Biochemist: Our site on the chi subunit of Alkalimarinus DNA polymerase III mixes greasy side chains with charged ones. A nanobody must cover the former without leaving the latter cut off from water and unpaired.

The target is: MAKADFYILNNRDHGARLSFLARLVEKATKLGHRIYIHTNSSQQATEIDDYLWSYKIESFLPHNLSNNRDISAPVTIGHSKTCEHHNDLLINLASELPGFYKNFDRIAEIVIQDDIILKELRSHYRQIKGDGTEALIHDFRQT

The starting nanobody, numbered sequentially rather than by an antibody scheme, is: QVQLQESGGGLVQPGGSLRLSCAASGTIFRTNDVGWYRQAPGKERELVASIDVFGETEYAESVEGRFTISRDNVKNTLYLQMNSLKPEDTAMYYCRDDTRNSWGQGTQVTVSS

Folding the sequences together gives this model.
């Protein structure tokens, strides 16, 4: 049964969202997870790929775009309406909750205090709860 | 074990104000969907105001503009500020942690005409 994690940050900047994404990816890969990052478009996927590549000089975040097959890479970044061959951790950066989210053991949503992101992710939260999926809240608004 | 304790009810004249408080233990309001409900004699319990985990508030139409829900994260306490009270606001008011499906014992609000 899928479980959802909502990370609620105390920042409205999209840069803070990306910084948290990179830290989450780093932690999850160190714990042995295989990660699928869902984006709105191929353009966003490329932007995320570039960001993860450049994230902190001392950090190594192995990841893969679909330019060749690299089965050793624990992170895949995509934007497809369907998602086969991934079932561990979904990190959703898209405006809509993907219909395939229940195929994953865990789903992560990263919330910033931007009005658009808040509205979208509140809708995802309600959809996930309405589907009977457990939603866990990680509140960083106090730090 | 969740424990919710309401206070601040009482008798007030029409047009007056009251502030209800709900102190919680065994749960953390900041990360839960929480709210105030009320039940008048012979009527069903109804939502008055809620605040979700993201901080978004909702109000019953009959109280919008007059009542304000808020919470104090330090004290783990939920509030309902009730202004411009009317006789039809007379009811037992309950604090609820919607996430935990837990209810307080209620506090009586009486607005005498």
């Amino acid at each position: 049964m899928a479980k959802a994690d909502f990370y609620i940050l105390n920042n409205r900047d999209h840069g803070a969202r990306l910084s948290f994404l990179a830290r989450l990816v780093e932690k999850a890969t160190k714990l042995g997870h295989r990660i699928y990052i869902h984006t709105n478009s191929s353009q966003q996927a490329t932007e995320i790929d570039d960001y993860l590549w450049s994230y902190k000089i001392e950090s190594f975040l192995p990841h893969n775009l679909s330019n060749n097959r690299d089965i050793s890479a624990p992170v895949t970044i995509g934007h497809s309406k369907t998602c086969e061959h991934h079932n561990d951790l979904l990190i959703n950066l898209a405006s809509e909750l993907p219909g395939f989210y229940k195929n994953f053991d865990r789903i992560a949503e990263i919330v910033i205090q931007d009005d658009i992101i808040l509205k979208e992710l509140r809708s995802h939260y309600r959809q996930i709860k309405g589907d009977g999926t457990e939603a866990l809240i990680h509140d960083f608004r106090q730090t | 074990q969740v424990q919710l304790q309401e206070s601040g009810g009482g008798l007030v004249q029409p047009g007056g104000s009251l502030r209800l408080s709900c102190a919680a233990s065994g749960t953390i309001f900041r990360t839960n969907d929480v709210g105030w409900y009320r039940q008048a004699p012979g009527k069903e319990r109804e939502l008055v105001a809620s605040i979700d985990v993201f901080g978004e508030t909702e109000y019953a139409e009959s109280v919008e503009g007059r009542f304000t829900i808020s919470r104090d994260n330090v004290k783990n306490t939920l509030y309902l500020q009730m202004n411009s009270l009317k006789p039809e606001d007379t009811a037992m008011y309950y604090c609820r942690d919607d996430t935990r499906n837990s209810w307080g014992q209620g506090t009586q609000v009486t607005v005498s005409s």

Structural biologist: All structures and binding effects here are predictions from modelled interfaces, not measurements. Initially, the binder's F54 in CDR2 lies against the target's F6, I8, V111, R122 and Y125, while binder carboxylates pair with the target's R122, R126 and K129.

Biochemist: Round one is D33→R/V53→A. In CDR1, D33 hydrogen-bonds to target Y125 and pairs with K129. V53 rests on target Y125 and I137, its backbone bonding to R141. Does this damage the interface?

Structural biologist: Yes, predicted binding suffers badly, and no reliable pose emerges. Arginine probably repels target K129, while alanine offers less hydrophobic surface. The start remains our working design.

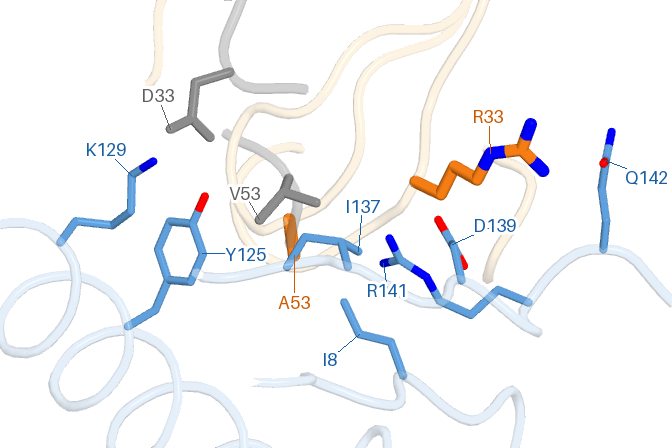
V53→A/D33→R near target Y125, K129 and I137, with old side chains gray, new ones orange and target residues blue. Here and below, any dashes link polar atoms that lie close in one sampled model; a bond that most other predictions lack is treated as absent in the text.

Biochemist: Next is V53→P/E56→Y/T99→D. E56 forms a salt bridge with target R122; T99, in CDR3, has no lasting contact. Does binding improve over the working design?

Structural biologist: Yes, predicted binding improves, and this becomes the working design. P53 keeps valine's contacts, Y56 lies against target R122, and D99 pairs with target K129. The binder's D33 takes over target R126 from E58, and F54 trades target I8 for L121. A stiffer loop and the added charge pair could both help.

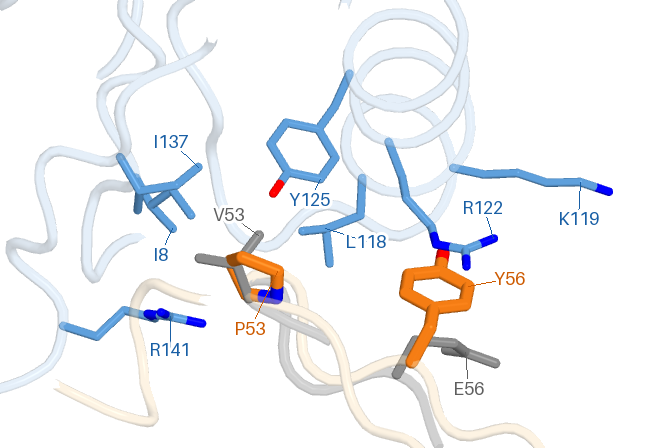
V53→P/E56→Y beside target R122, Y125 and I137.

Biochemist: T31 in CDR1 touches target I137, P53 touches Y125 and I137, and Y56 touches R122. What does T31→M/P53→L/Y56→E do?

Structural biologist: It sharply weakens predicted binding, leaving no trustworthy pose. Methionine and leucine may crowd target I137. We keep the working design.

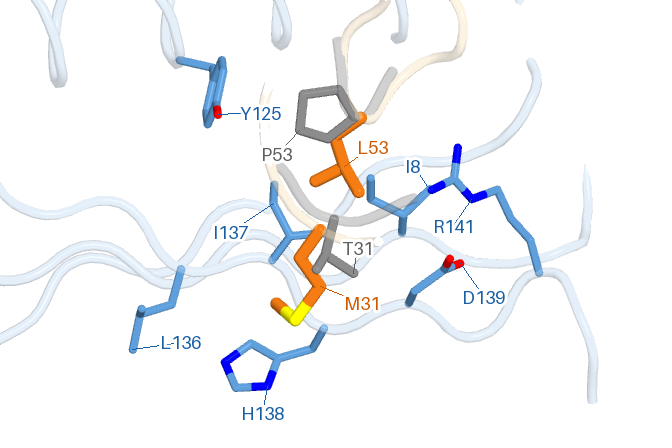
P53→L/T31→M laid onto the earlier design's pose, near target Y125 and I137.

Biochemist: P53→V/R100→K restores valine against target Y125 and I137 and alters a CDR3 residue without steady contacts. Does the complex tighten or loosen?

Structural biologist: The modelled complex loosens, so neither change stays. V53 keeps proline's contacts and F54 regains target I8, but D33 loses target R126. Proline may hold the loop better, though the lysine confounds the comparison.

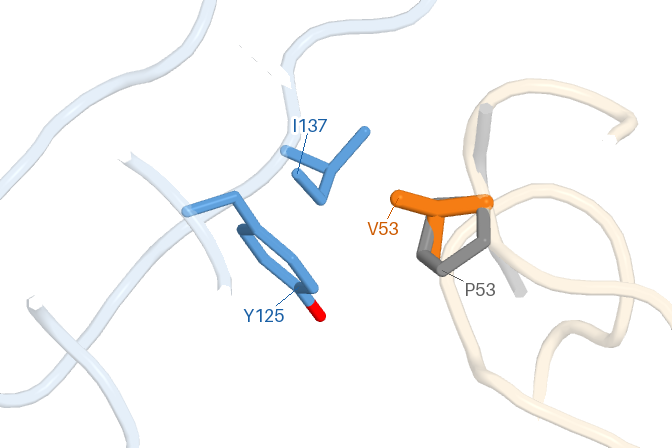
P53→V beside target Y125 and I137.

Biochemist: R30 in CDR1 pairs with target D139 and bonds through its backbone to R141. T31 meets target I137, and F54 fills the hydrophobic patch. Does R30→S/T31→H/F54→V strengthen binding?

Structural biologist: No, predicted binding gets much weaker, with no dependable pose, and we discard it. Valine probably cannot span the surface that phenylalanine covers.

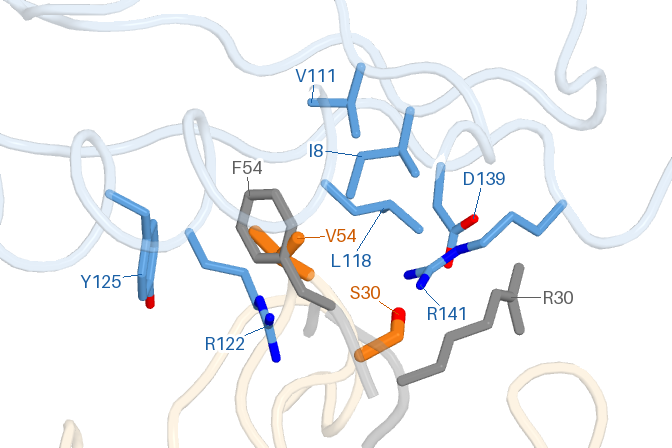
F54→V/R30→S with target V111, Y125 and D139.

Biochemist: R30→Y/T31→K/Y56→L replaces the binder's partners for target D139, I137 and R122. Improvement or regression?

Structural biologist: A large predicted regression, also discarded. The model finds no convincing pose, so I can only suspect that tyrosine and lysine fit poorly around target D139 and I137.

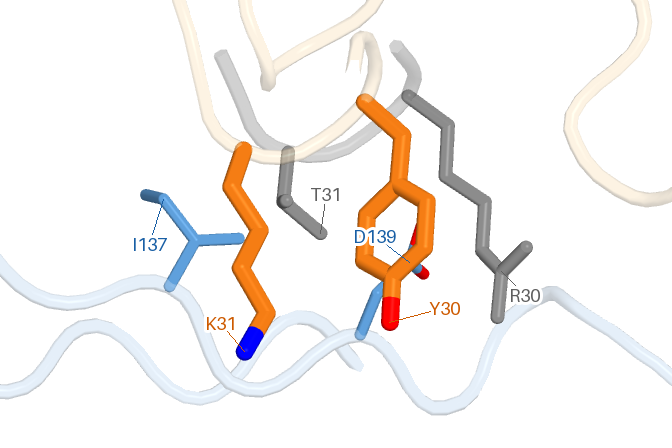
R30→Y/T31→K near target I137 and D139.

Biochemist: In I28→T/P53→V/T57→I, only the proline has steady contacts, with target Y125, I137 and R141. Is the interface harmed?

Structural biologist: Yes, predicted binding suffers heavily, so nothing carries forward. D33 again loses target R126, although F54 gains target I8 and a backbone bond to R141. T28 and I57 make no lasting contact. The contacts don't explain so large a drop.

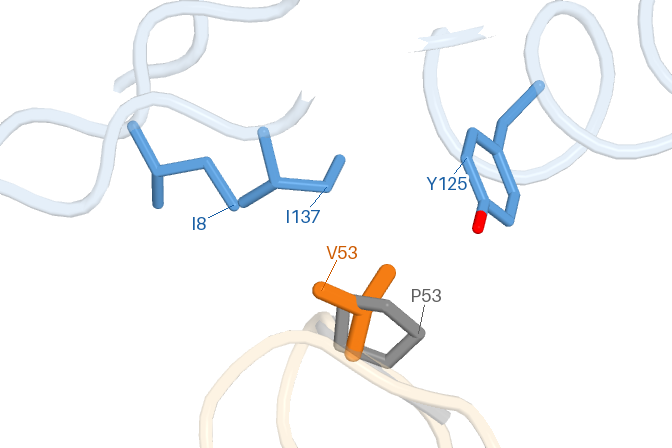
P53→V with target I8, Y125 and I137.

Biochemist: G55→D/T57→K changes two CDR2 residues with no steady target contact. Does it bind better than the working design?

Structural biologist: Yes, predicted binding improves, and we adopt both. D55 forms a salt bridge with target R141, and the binder's framework R71 no longer sits close to that like charge. K57 finds no partner. The aspartate plausibly relieves repulsion, though it isn't tested alone.

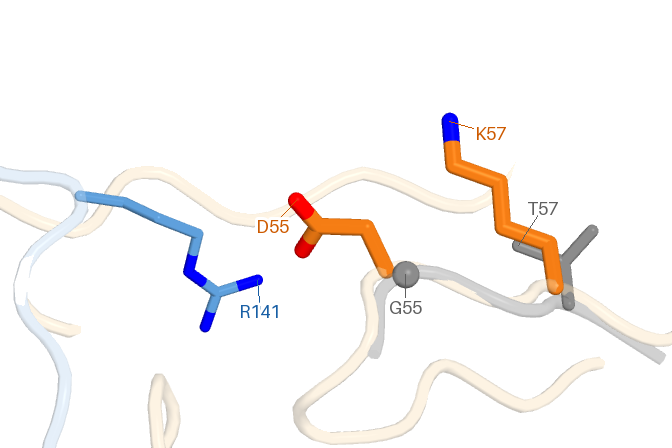
G55→D/T57→K near target R141.

Biochemist: With R30 paired to target D139 and T31 against target I137, what does R30→H/T31→Q do?

Structural biologist: Nothing notable; predicted binding holds steady, and the working design stands. H30 only grazes the target, but Q31 hydrogen-bonds to target I137's backbone and framework N73 to target D139. D33 loses its bond to target Y125, and R71 nears target R141 again. Gains and losses seem to cancel, suggesting that R30's salt bridge is replaceable.

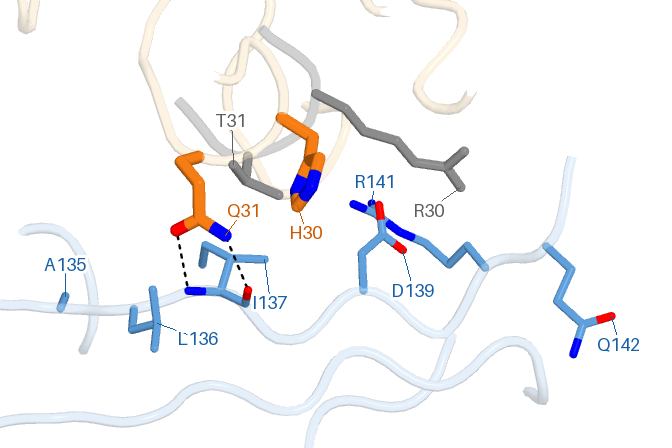
T31→Q/R30→H beside target I137 and D139.

Biochemist: Now T31→K/D33→G/P53→D. T31 and P53 share target I137, while D33 engages target Y125, R126 and K129. Tighter or looser?

Structural biologist: Far looser in the model, without a credible pose, so we drop it. Glycine removes a carboxylate serving two positive charges, and aspartate would likely pay to shed its water against a hydrophobic surface.

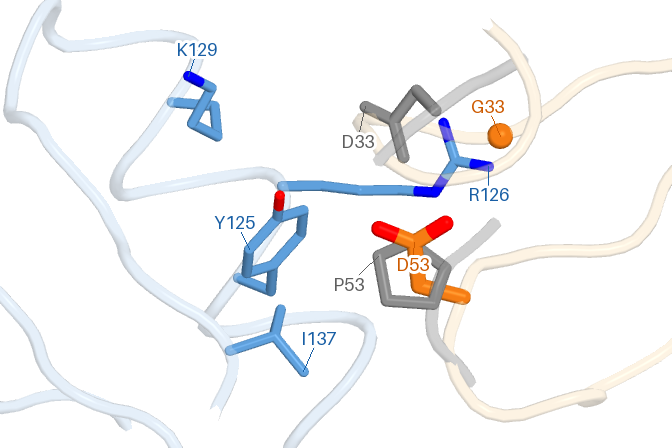
P53→D/D33→G near target Y125, R126, K129 and I137.

Biochemist: F54 covers the hydrophobic patch, D55 pairs with target R141, and Y56 leans on target R122. Does F54→L/D55→Y/Y56→L strengthen binding?

Structural biologist: No, predicted binding falls steeply and the pose is uncertain, so we leave it. Losing a charge pair and two well-placed rings probably outweighs anything the replacements offer.

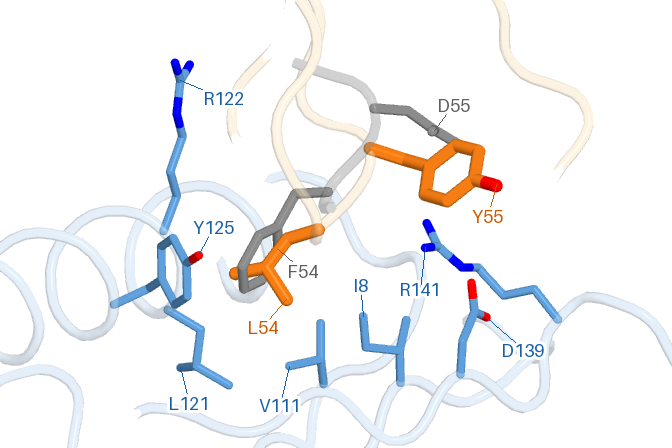
F54→L/D55→Y with target V111, L121, Y125 and R141.

Biochemist: D52→E/P53→D/F54→Q alters CDR2's salt bridge to target R122 and the two residues lying on target Y125. Is that a step forward or back?

Structural biologist: A long step back by prediction, with no settled pose, and it isn't kept. Glutamate preserves the charge, so I suspect the polar groups at 53 and 54, which suit a greasy patch poorly.

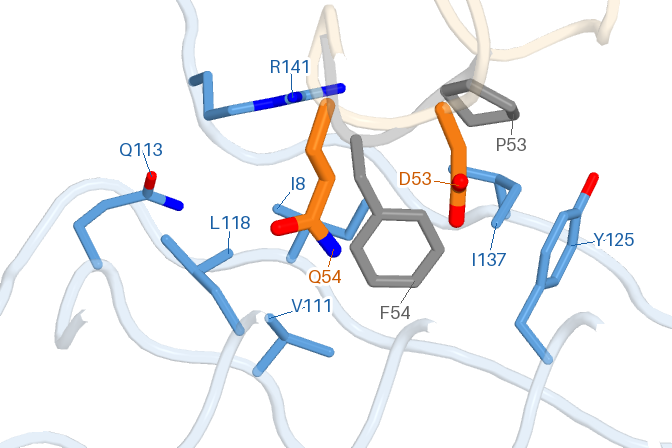
F54→Q/P53→D laid onto the earlier design's pose, near target I8, V111 and Y125.

Biochemist: R30 pairs with target D139, and D52 and Y56 both meet target R122. Does R30→Y/D52→Y/Y56→F damage the interface?

Structural biologist: Yes, predicted binding suffers severely, and no pose is reliable. Two charge pairs give way to bulky rings, a likelier cause than the missing hydroxyl at 56. The working design stays.

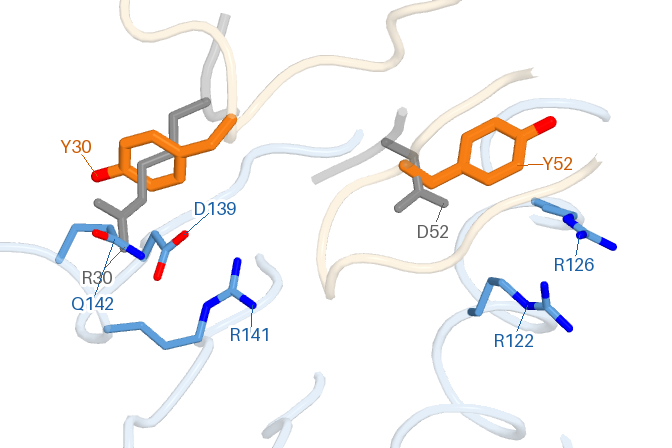
R30→Y/D52→Y near target R122, R126 and D139.

Biochemist: R30→S/P53→G/Y56→V shrinks the side chains touching target D139, Y125, I137 and R122. Does binding improve?

Structural biologist: No, predicted binding declines greatly, so we pass. S30 has no steady contact, and V56 still touches target R122. G53 keeps only its backbone bond to target R141, though F54 picks up target I137 and R141. Glycine probably costs both packing and rigidity.

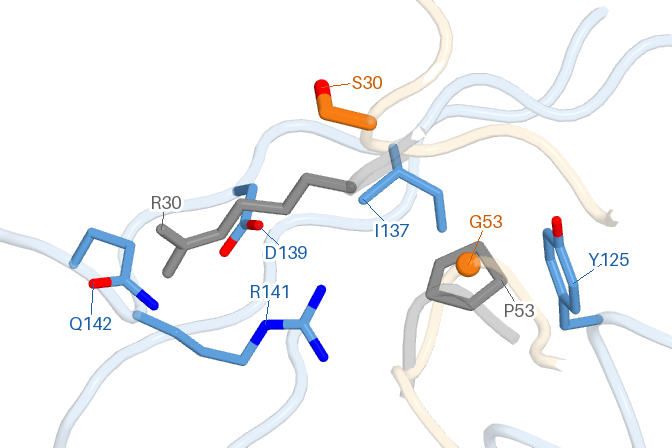
P53→G/R30→S beside target Y125, I137 and D139.

Biochemist: In F29→L/R30→S/R100→K, only R30 has a steady partner, target D139. What happens to binding?

Structural biologist: Predicted binding strengthens, and all three enter the working design. S30 hydrogen-bonds to target D139 and, through its backbone, to R141; L29 and K100 make no lasting contact. D33 loses its bond to target Y125, and R71 approaches target R141. Serine may fit neatly here, but it also appears in two poor variants, so its surroundings likely matter.

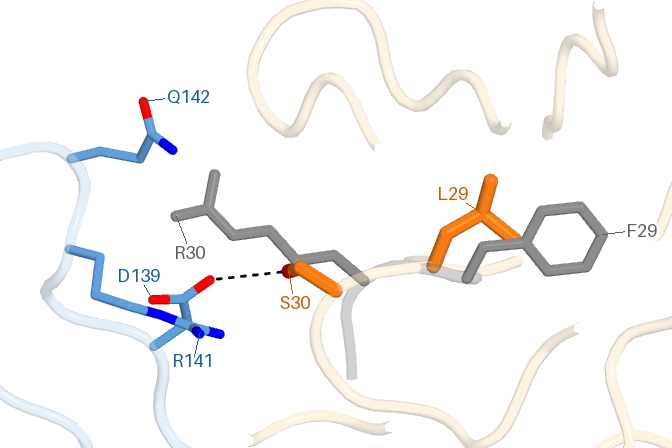
R30→S/F29→L near target D139, R141 and Q142.

Biochemist: D33 bridges target R126 and K129, F54 occupies the hydrophobic patch, and Y56 touches target R122. Does D33→T/F54→R/Y56→K tighten or loosen the complex?

Structural biologist: It loosens the modelled complex drastically, leaving the pose undefined, and we reject it. Removing an acid and adding two bases probably invites repulsion from this positive helix.

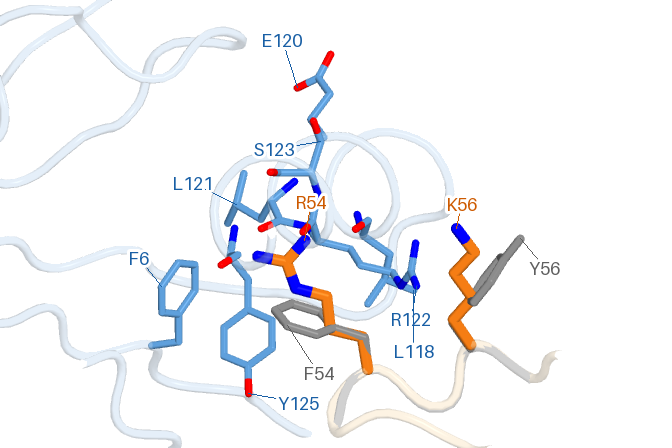
F54→R/Y56→K laid onto the earlier design's pose, near target L121, R122 and Y125.

Biochemist: S30→R/P53→V/Y56→E restores three starting residues where the binder meets target D139, Y125, I137 and R122. Is binding stronger?

Structural biologist: No, predicted binding is much weaker, so the working design holds. Salt bridges to target D139 and R122 return, but V53 misses target I137, and F54 shifts from target L121 toward I8 and L118. Fit may matter more than extra charge pairs.

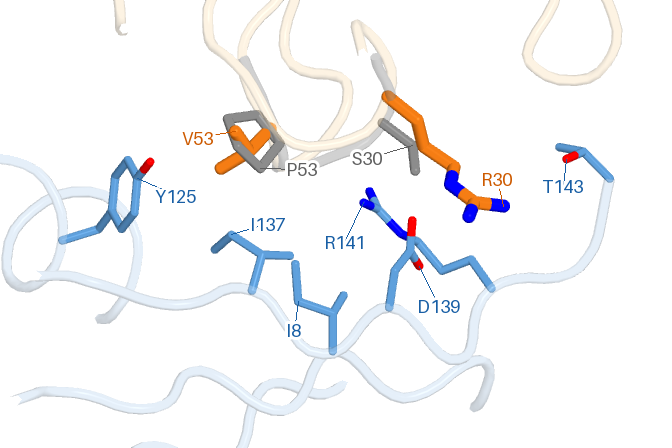
P53→V/S30→R with target Y125, I137 and D139.

Biochemist: S30 bonds to target D139 and R141, Y56 rests on R122, and D99 pairs with K129. Is S30→Y/Y56→W/D99→F an improvement or a regression?

Structural biologist: A major predicted regression, with no believable pose, and it is dropped. Larger rings may crowd the interface, and phenylalanine cannot offset target K129's charge.

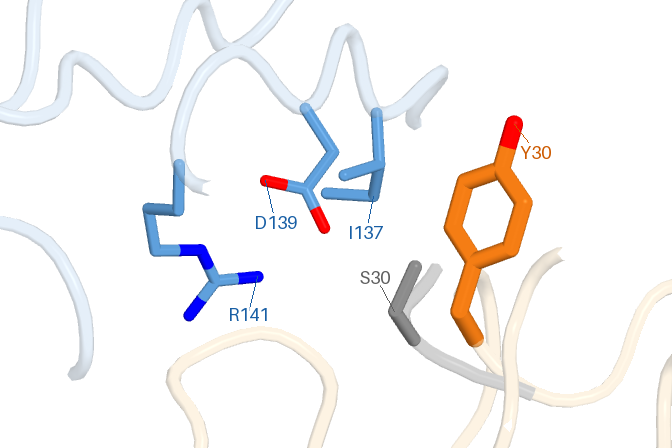
S30→Y near target I137, D139 and R141.

Biochemist: Which design comes out best?

Structural biologist: The one from round fifteen, carrying F29→L/R30→S/V53→P/G55→D/E56→Y/T57→K/T99→D/R100→K. It is predicted to bind far better than the start, with a confidently modelled interface.

Its sequence is: QVQLQESGGGLVQPGGSLRLSCAASGTILSTNDVGWYRQAPGKERELVASIDPFDYKEYAESVEGRFTISRDNVKNTLYLQMNSLKPEDTAMYYCRDDDKNSWGQGTQVTVSS

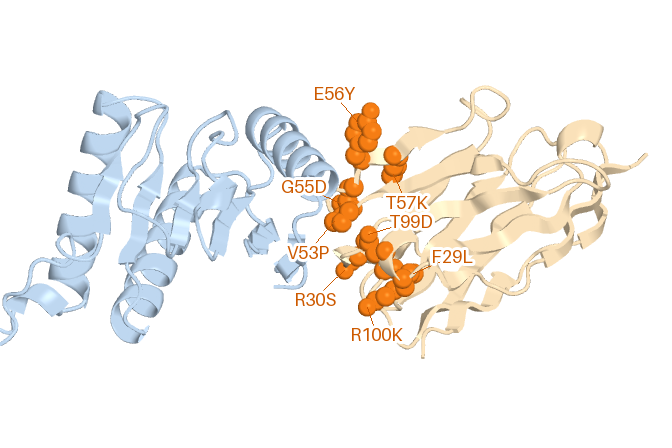
The whole final complex, with the target pale blue, the binder pale orange and side chains that differ from the start as orange spheres.

Biochemist: So what does this target want?

Structural biologist: The predictions favor a hydrophobic center ringed by acids, though changes always come in groups, so individual credit is inferred. The binder's F54 covers target F6, V111, L121 and Y125, with compact, rigid P53 against target Y125 and I137. Around them, binder D33 pairs with target R126 and K129, D52 with R122 and R126, D55 with R141, and D99 with K129. Binder Y56 lies against target R122, T31 touches target I137, and small, polar S30 bonds to target D139, although that corner tolerates some alternatives.

The predictions argue against replacing F54, putting charge or extra flexibility at 53, placing tyrosine at 30, removing those aspartates, or pointing positive side chains at the target's basic helix.